# Reading a nanobody interface, one swap at a time

A lone glutamate stands out in an otherwise uncharged patch of helices and loops on our target, an oxidoreductase-like domain-containing protein from Gammaproteobacteria. Here we follow variants of a nanobody modelled against that patch. All the structures and binding effects described come from computation, and none has been measured.

Target sequence: MKPDTVTAMRGLITEVRNTMPFNLPAAALCAGPCRGCPKKLLEYLDQELEDWEQRLDNGEKPSLGDVSKFAKTCRRIHQALAANQLVEPL

Starting nanobody: EVQLLESGGGEVQPGGSLRLSCAASGFTGRVLVSSWYRQAPGKQREWVSVIKTEGLINYAESVKGRFTISRDNAKNTLYLQMSSLRAEDTAVYYCAKNVSTRIGGREYNIVYWGQGTLVTVKP

The two are predicted to dock like this:
Amino acid sequence: MKPDTVTAMRGLITEVRNTMPFNLPAAALCAGPCRGCPKKLLEYLDQELEDWEQRLDNGEKPSLGDVSKFAKTCRRIHQALAANQLVEPL
Amino acid sequence: EVQLLESGGGEVQPGGSLRLSCAASGFTGRVLVSSWYRQAPGKQREWVSVIKTEGLINYAESVKGRFTISRDNAKNTLYLQMSSLRAEDTAVYYCAKNVSTRIGGREYNIVYWGQGTLVTVKP
Repeated sequence: MKPDTVTAMRGLITEVRNTMPFNLPAAALCAGPCRGCPKKLLEYLDQELEDWEQRLDNGEKPSLGDVSKFAKTCRRIHQALAANQLVEPL
Repeated sequence: EVQLLESGGGEVQPGGSLRLSCAASGFTGRVLVSSWYRQAPGKQREWVSVIKTEGLINYAESVKGRFTISRDNAKNTLYLQMSSLRAEDTAVYYCAKNVSTRIGGREYNIVYWGQGTLVTVKP
């Protein structure tokens, strides 16, 4: 099995951090109506990335389901951000 | 080579107006977000305004109603029209662009910054 789930989760964390516009302040994110607020989605995502990174650093092995579920969540957030013109559509 | 070049800064009396420009060149990706920031001496850089690809705009409360962001896509130039200027608006103004670039099928969000242009509003 290659890569293992730890490697897969770390790769996902890196990809998300390279793709998402964490540099933008809340007011820049919410130009216009703030439904499904990009600020809250990015705050949630940032917390999840840090949580997974800390758990991995502590030796936790995520399940394949954990990786799949987090990847799906990241894709849904990506789509919401694309609808707000913050990233390219998938 | 990506370059952002600000211009249009200078000295102005209170209540005066200036127009800043940010000319962009060398981009290989798609600009998703264009922003203005400013940094007063001894202070942290603060966000001023944003315009997104499809034209959504927002402003910091401190400049709303006095500053207007716009762009000319044919010239790859971002503008900040400043009016009713106050001493507190004195700062170096920077443009920034969040650019989506695909390398090997992966998307990267890269932030580029200009060198800055000084605006001084005399007391």

Residues are numbered sequentially along each chain, without an antibody numbering scheme. The glutamate, the target's Glu88, forms a salt bridge with Arg30 in CDR1, the first of the nanobody's three binding loops. CDR2 meets the target around Ala28, Ala31 and Gln85, while CDR3 runs past its Asn18, Thr19 and Asn23. From the nanobody's framework, Trp47 rests on the target's Pro25, Ala27 and Ala28.

Each variant makes one swap in the template, meaning the best nanobody so far. A swap is carried forward only if it improves the prediction.

## 1. Leu56 in CDR2

We begin with isoleucine in place of Leu56, which lies against the target's Ala31. Predicted affinity is about the same, so the template stays. The variant's pose is too uncertain to say what the isoleucine touches.

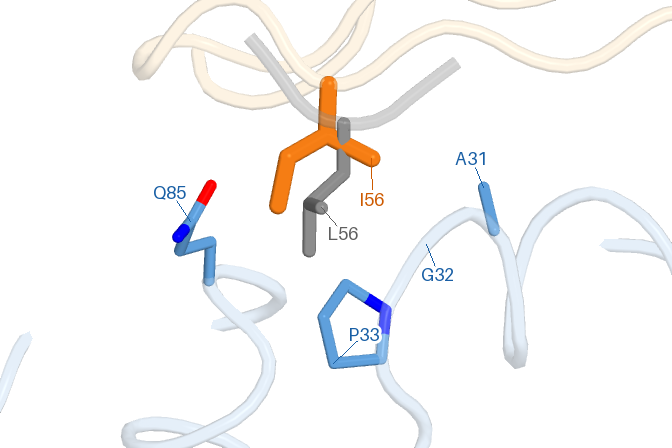
Isoleucine (new side chain, orange) in place of Leu56 (old, gray), with the target's Ala31, Gly32, Pro33 and Gln85 in blue. Here and below, any dashes link polar atoms that lie close in one sampled model; a bond that most other predictions lack is treated as absent in the text.

## 2. Ser35 in CDR1

Leucine goes in place of Ser35, which just grazes the target's Leu24. The modelled interaction holds steady. Leucine brushes the target's Leu24, Pro25 and Ala28, and the nanobody's Tyr37 picks up Pro25. However, the nanobody's Val33 loses Leu24 and its Trp47 loses Pro25 and Ala28, so the extra bulk seems only to redistribute the packing.

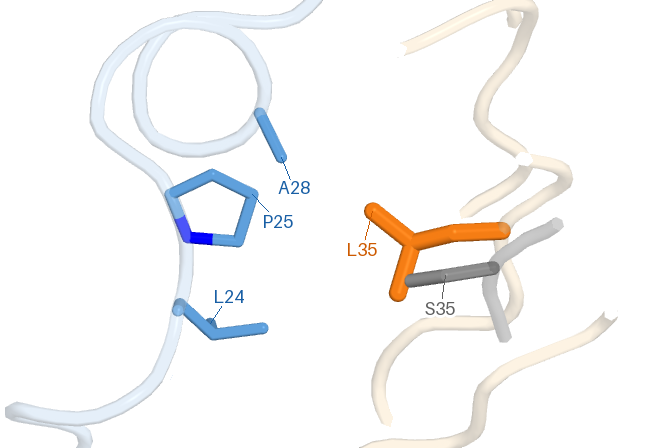
Leucine in place of Ser35, with the target's Leu24, Pro25 and Ala28.

## 3. Gly55 in CDR2

This variant has serine in place of Gly55, a residue with no lasting target contact. Predicted binding hardly moves. Serine finds no partner either, and the neighboring Glu54 stops leaning on the target's Gln85, apparently at little cost.

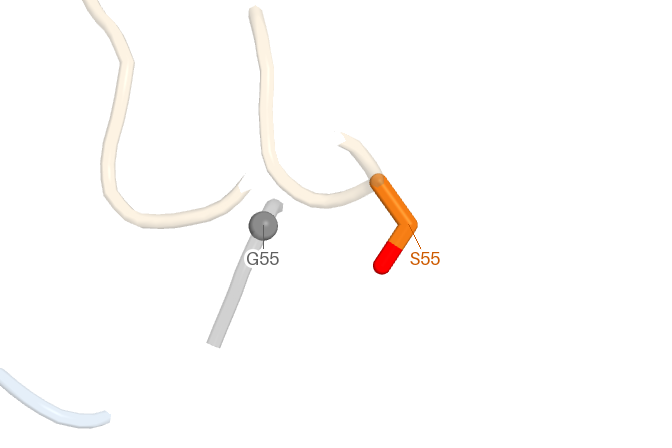
Serine in place of Gly55, with no target residue near enough to draw.

## 4. Val33 in CDR1

Isoleucine in place of Val33 adds a carbon to a side chain resting on the target's Leu24. There is no clear predicted gain or loss. Isoleucine keeps that contact and reaches the target's Leu86 as well, a reminder that an added hydrophobic contact need not improve a design.

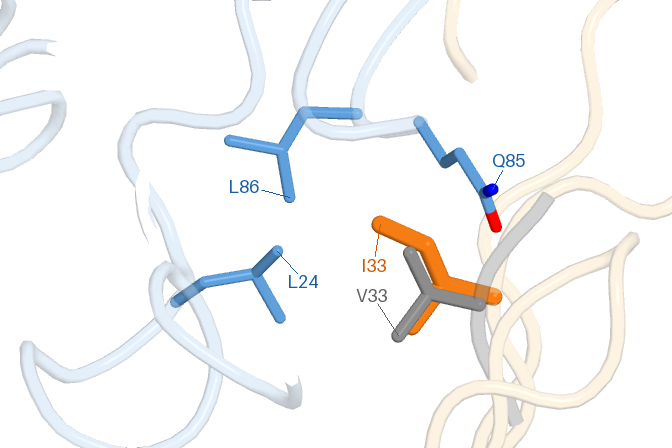
Isoleucine in place of Val33, with the target's Leu24, Gln85 and Leu86.

## 5. Asn98 in CDR3

Next comes glutamine in place of Asn98, which hydrogen-bonds to the target's Asn23. Predicted affinity stays level. The longer amide bonds to the backbone of the target's Leu86 instead. Elsewhere, the nanobody's Tyr37 and Leu56 gain packing, its Trp47 loses some, and its Asn58 gives up a hydrogen bond to the target's Ala27 backbone. These trades may simply cancel.

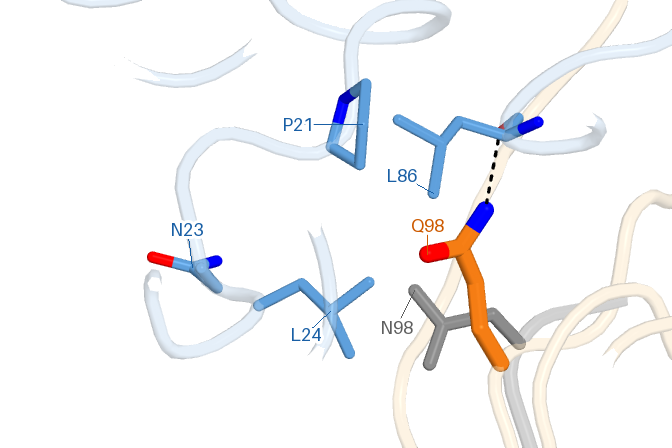
Glutamine in place of Asn98, with the target's Pro21, Asn23, Leu24 and Leu86.

## 6. Ile57 in CDR2

Methionine stands in place of Ile57, which skims the target's Ala31 and Gly32. The prediction is essentially unchanged, and the starting nanobody remains the template. Methionine makes no consistent contact, suggesting that those light touches contribute little.

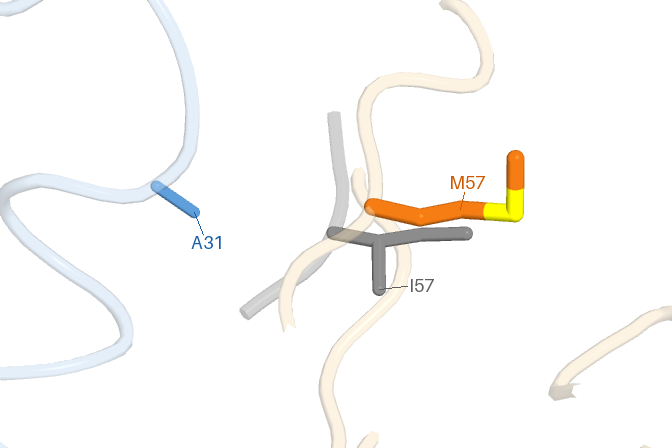
Methionine in place of Ile57, with the target's Ala31.

## 7. Val111 in CDR3

Here the swap is methionine in place of Val111, which sits against the target's Asn23. Predicted affinity increases, and this variant becomes the template.

Methionine still rests on Asn23. The nanobody's Tyr37 now meets the target's Pro25 and its Leu56 meets the target's Gln85, while the nanobody's Glu107 lets go of the target's Glu88. A longer, more flexible side chain may fit the Asn23 surface better, though the shifts elsewhere could also contribute.

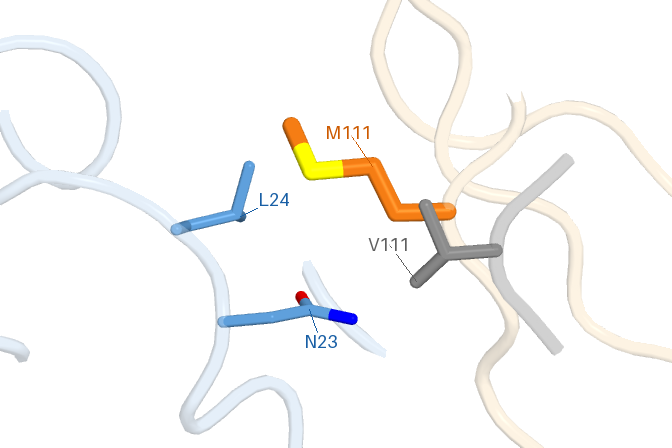
Methionine in place of Val111, with the target's Asn23 and Leu24.

## 8. Gly55 in CDR2

Threonine goes in place of Gly55, which in this template lightly touches the target's Gln85. The modelled interaction is about as strong as before, so glycine stays. Threonine has no regular partner, the nanobody's Glu54 loses its hydrogen bond and packing with Gln85, and its Leu56 leaves the target's Pro33. The contacts do not explain why these losses cost so little.

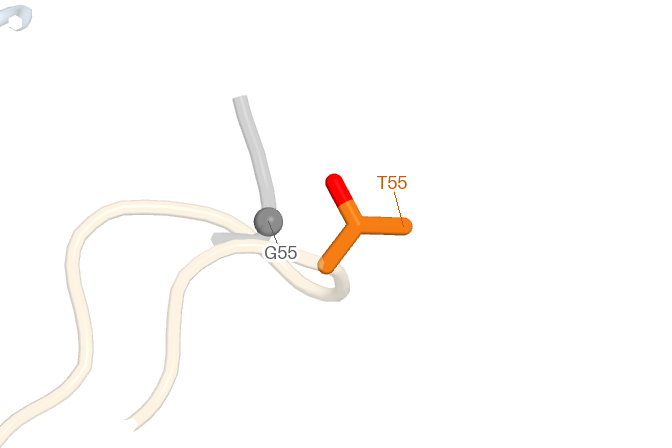
Threonine in place of Gly55, with no target residue close enough to show.

## 9. Thr53 in CDR2

Serine in place of Thr53 trims a methyl group from a residue in faint contact with the target's Gln85. The swap is neutral in the prediction. Serine keeps the same faint contact, although the nanobody's Asn109 slips off the target's Pro21. The methyl seems dispensable in this template.

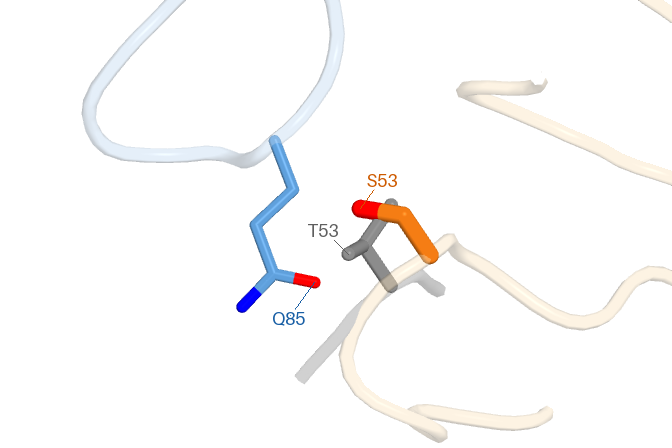
Serine in place of Thr53, with the target's Gln85.

## 10. Ser100 in CDR3

This variant carries leucine in place of Ser100, which only brushes the target's Glu88. The result is a large predicted gain, and Leu100 joins Met111 in the template.

Leucine itself makes no persistent target contact. The new contacts appear in CDR2, where Lys52 settles against the target's Leu86 and Thr53 hydrogen-bonds to the target's Gln85 backbone through both its own backbone and its side chain. Meanwhile, the nanobody's Leu32 and Asn109 lose the target's Val87 and Pro21, respectively. The effect looks indirect: a larger hydrophobic residue may steady CDR3 and alter how the nanobody sits.

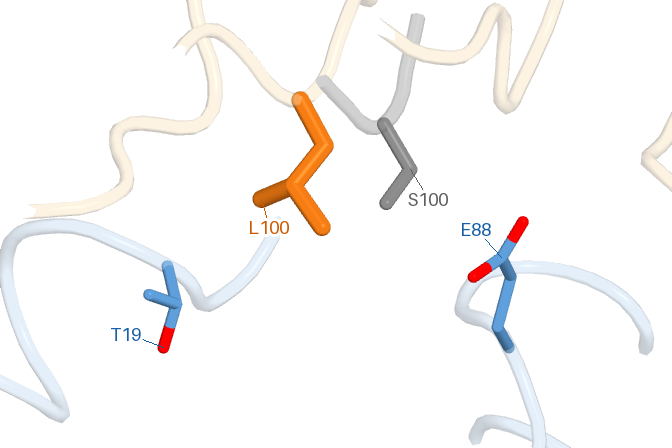
Leucine in place of Ser100, with the target's Thr19 and Glu88.

## 11. Val50 in CDR2

Now leucine goes in place of Val50, which just reaches the target's Ala28. Predicted affinity decreases sharply, and the template keeps valine. No reliable pose emerges, so any explanation is tentative. Leucine branches one carbon farther from the backbone than valine, and that shape may fit poorly beside Ala28.

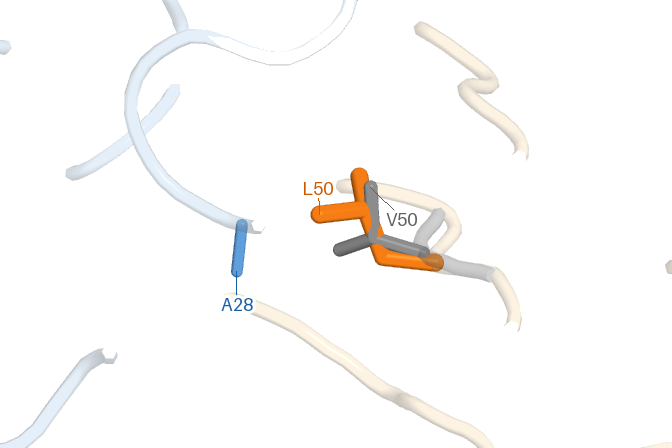
Leucine in place of Val50, overlaid on the template's pose, with the target's Ala28.

## 12. Glu54 in CDR2

Leucine in place of Glu54 removes a charge from a residue that lies against the target's Gln85 and bonds to it through its own backbone. Predicted binding is much the same. Leucine preserves both interactions, which suggests that neither needs the negative charge.

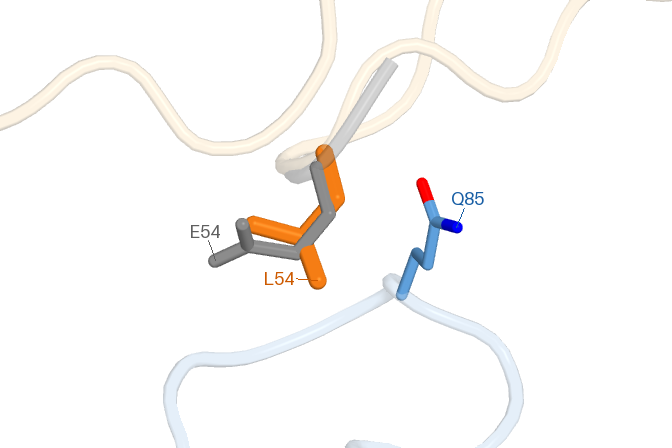
Leucine in place of Glu54, with the target's Gln85.

## 13. Val50 in CDR2

Isoleucine in place of Val50 enlarges a side chain in glancing contact with the target's Ala28. The modelled interaction gets stronger, and Ile50 enters the template.

Isoleucine has no stable target contact, so the contacts alone cannot account for this. Unlike leucine, it keeps valine's branch next to the backbone while adding a carbon. It may therefore fill space within the nanobody and support the binding surface without distorting it.

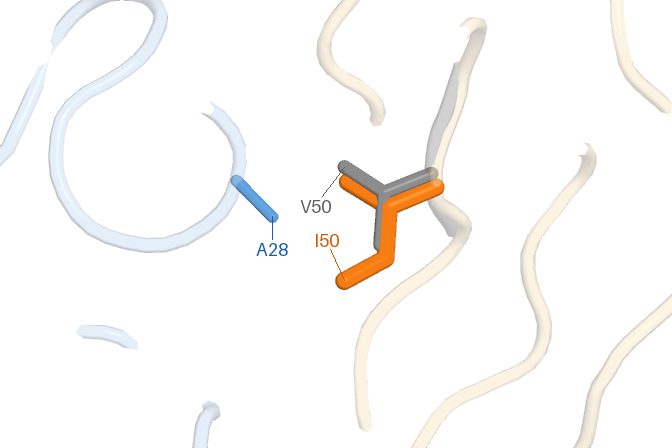
Isoleucine in place of Val50, with the target's Ala28.

## 14. Tyr108 in CDR3

The swap is tryptophan in place of Tyr108, which lies on the target's Asn18. It brings a predicted loss, and tyrosine stays. Tryptophan also lies on Asn18, so no missing contact explains the result. Its larger ring system may suit this polar spot on the helix less well, or the tyrosine hydroxyl may matter.

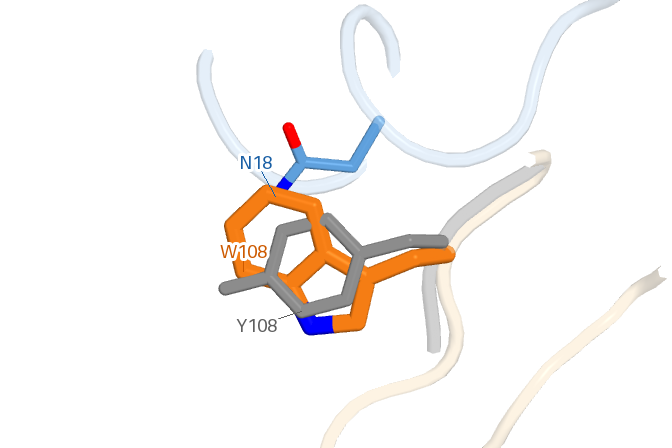
Tryptophan in place of Tyr108, with the target's Asn18.

## 15. Tyr59 in CDR2

Leucine goes in place of Tyr59, which has no sustained contact with the target. Predicted affinity shows no real change. Leucine grazes the target's Ala31, probably too lightly to matter, and the swap is left behind.

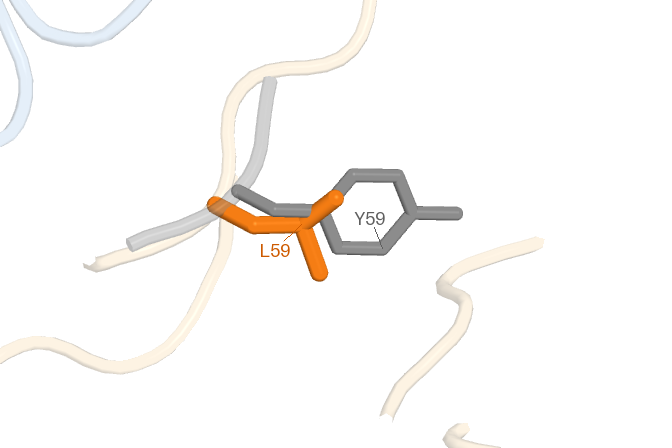
Leucine in place of Tyr59, with no target residue near enough to appear.

## 16. Arg106 in CDR3

Aspartate in place of Arg106 reverses the charge of a residue that skims the target's Thr14. The modelled interaction is essentially unaffected. Aspartate does not engage the target, and the tolerance of either charge suggests a position at the edge of the interface.

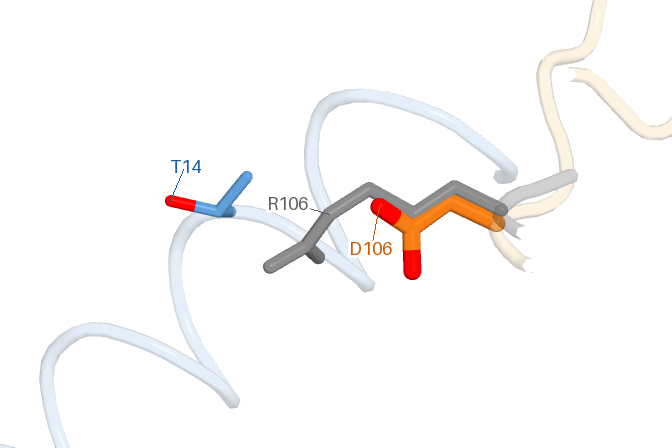
Aspartate in place of Arg106, with the target's Thr14.

## 17. Leu100 in CDR3

This variant has isoleucine in place of Leu100, which in the current template faintly touches the target's Glu88. The two are about even in predicted affinity, so leucine remains. Isoleucine brushes the target's Thr19 instead. In contrast to position 50, hydrophobic bulk seems to count for more here than the position of the branch.

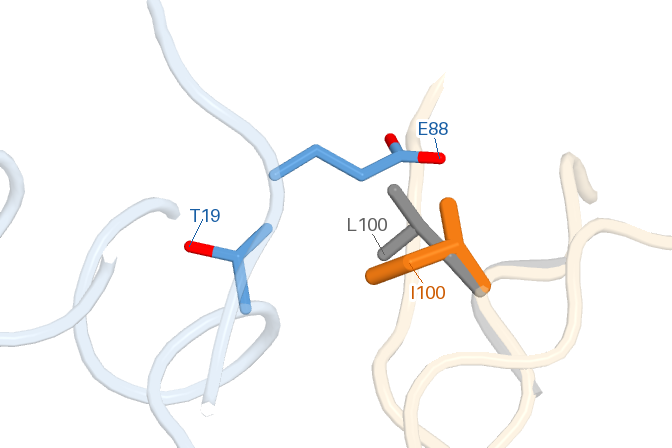
Isoleucine in place of Leu100, with the target's Thr19 and Glu88.

## 18. Thr53 in CDR2

Tyrosine goes in place of Thr53, which now hydrogen-bonds to the target's Gln85 backbone and nestles against its Gln85 and Val87. Predicted binding stays about level, and threonine is kept. Tyrosine retains the backbone-to-backbone bond and the Gln85 packing, gives up the side-chain bond and Val87, and extends to the target's Glu88 and Pro89. The new packing plausibly offsets what is lost.

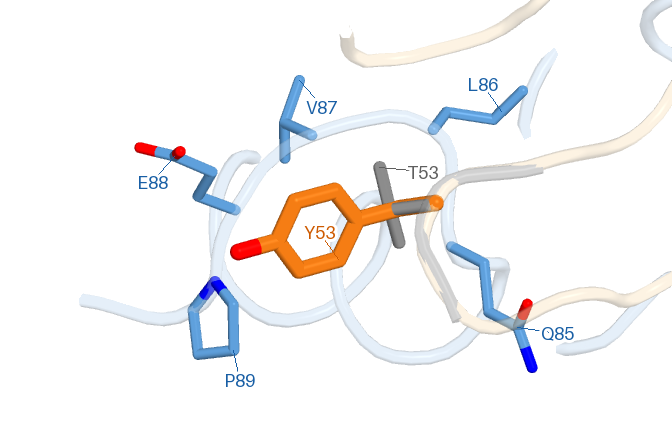
Tyrosine in place of Thr53, with the target's Gln85, Leu86, Val87, Glu88 and Pro89.

## 19. Asn109 in CDR3

Here arginine stands in place of Asn109. The asparagine's backbone hydrogen-bonds to the target's Asn18 and Asn23, while its side chain bonds to the backbone of the target's Thr19, a residue it also rests on. The modelled interaction gets weaker, and the swap is dropped.

Arginine keeps the Asn18 bond and Thr19 packing, reaches the target's Pro21 and bonds to its Leu86 backbone. But the bonds to Thr19 and Asn23 disappear, as does the one from the nanobody's Asn98 to Asn23. The short amide probably supports a close polar network that the long, charged side chain disrupts.

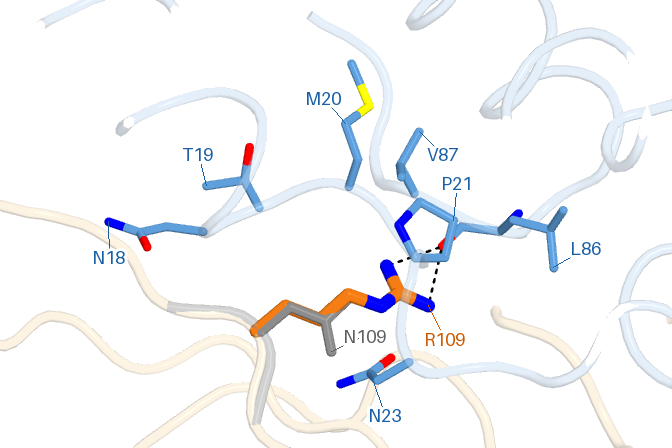
Arginine in place of Asn109, with the target's Asn18, Thr19, Met20, Pro21, Asn23, Leu86 and Val87.

## What this target wants

The best design overall carries isoleucine in place of Val50, leucine in place of Ser100 and methionine in place of Val111. It shows a large predicted gain over the start, and its interface is modelled with confidence.

Final nanobody: EVQLLESGGGEVQPGGSLRLSCAASGFTGRVLVSSWYRQAPGKQREWVSIIKTEGLINYAESVKGRFTISRDNAKNTLYLQMSSLRAEDTAVYYCAKNVLTRIGGREYNIMYWGQGTLVTVKP

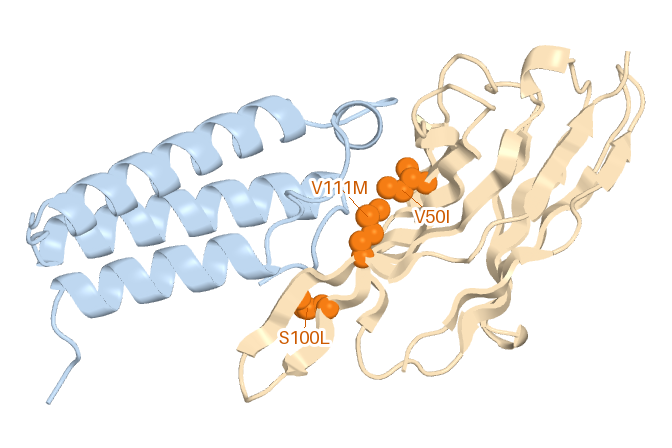
The final complex, with the target pale blue, the nanobody pale orange and the side chains of Ile50, Leu100 and Met111 as orange spheres.

The predictions favor a binder that hydrogen-bonds to separate stretches of the target, often through the backbone. Nanobody residues 53 to 56 gather around the target's Gln85 and tolerate several side-chain changes. In CDR3, Asn98, Tyr108 and Asn109 engage the target's Asn18, Thr19 and Asn23, with tyrosine preferred at 108 and the short amide at 109. The nanobody's hydrophobic Val33 and aromatic Tyr37 and Trp47 cover the target's nonpolar residues from Leu24 to Ala31, and its Arg30 supplies a positive partner for the target's Glu88.

Around those contacts, the predictions favor hydrophobic side chains: methionine at 111 against the target's Asn23, leucine or isoleucine at 100, and isoleucine at 50. Positions 50 and 100 matter despite scarcely touching the target, so look beyond the direct contacts. The swaps to avoid, on these predictions, are leucine at 50, tryptophan at 108 and arginine at 109.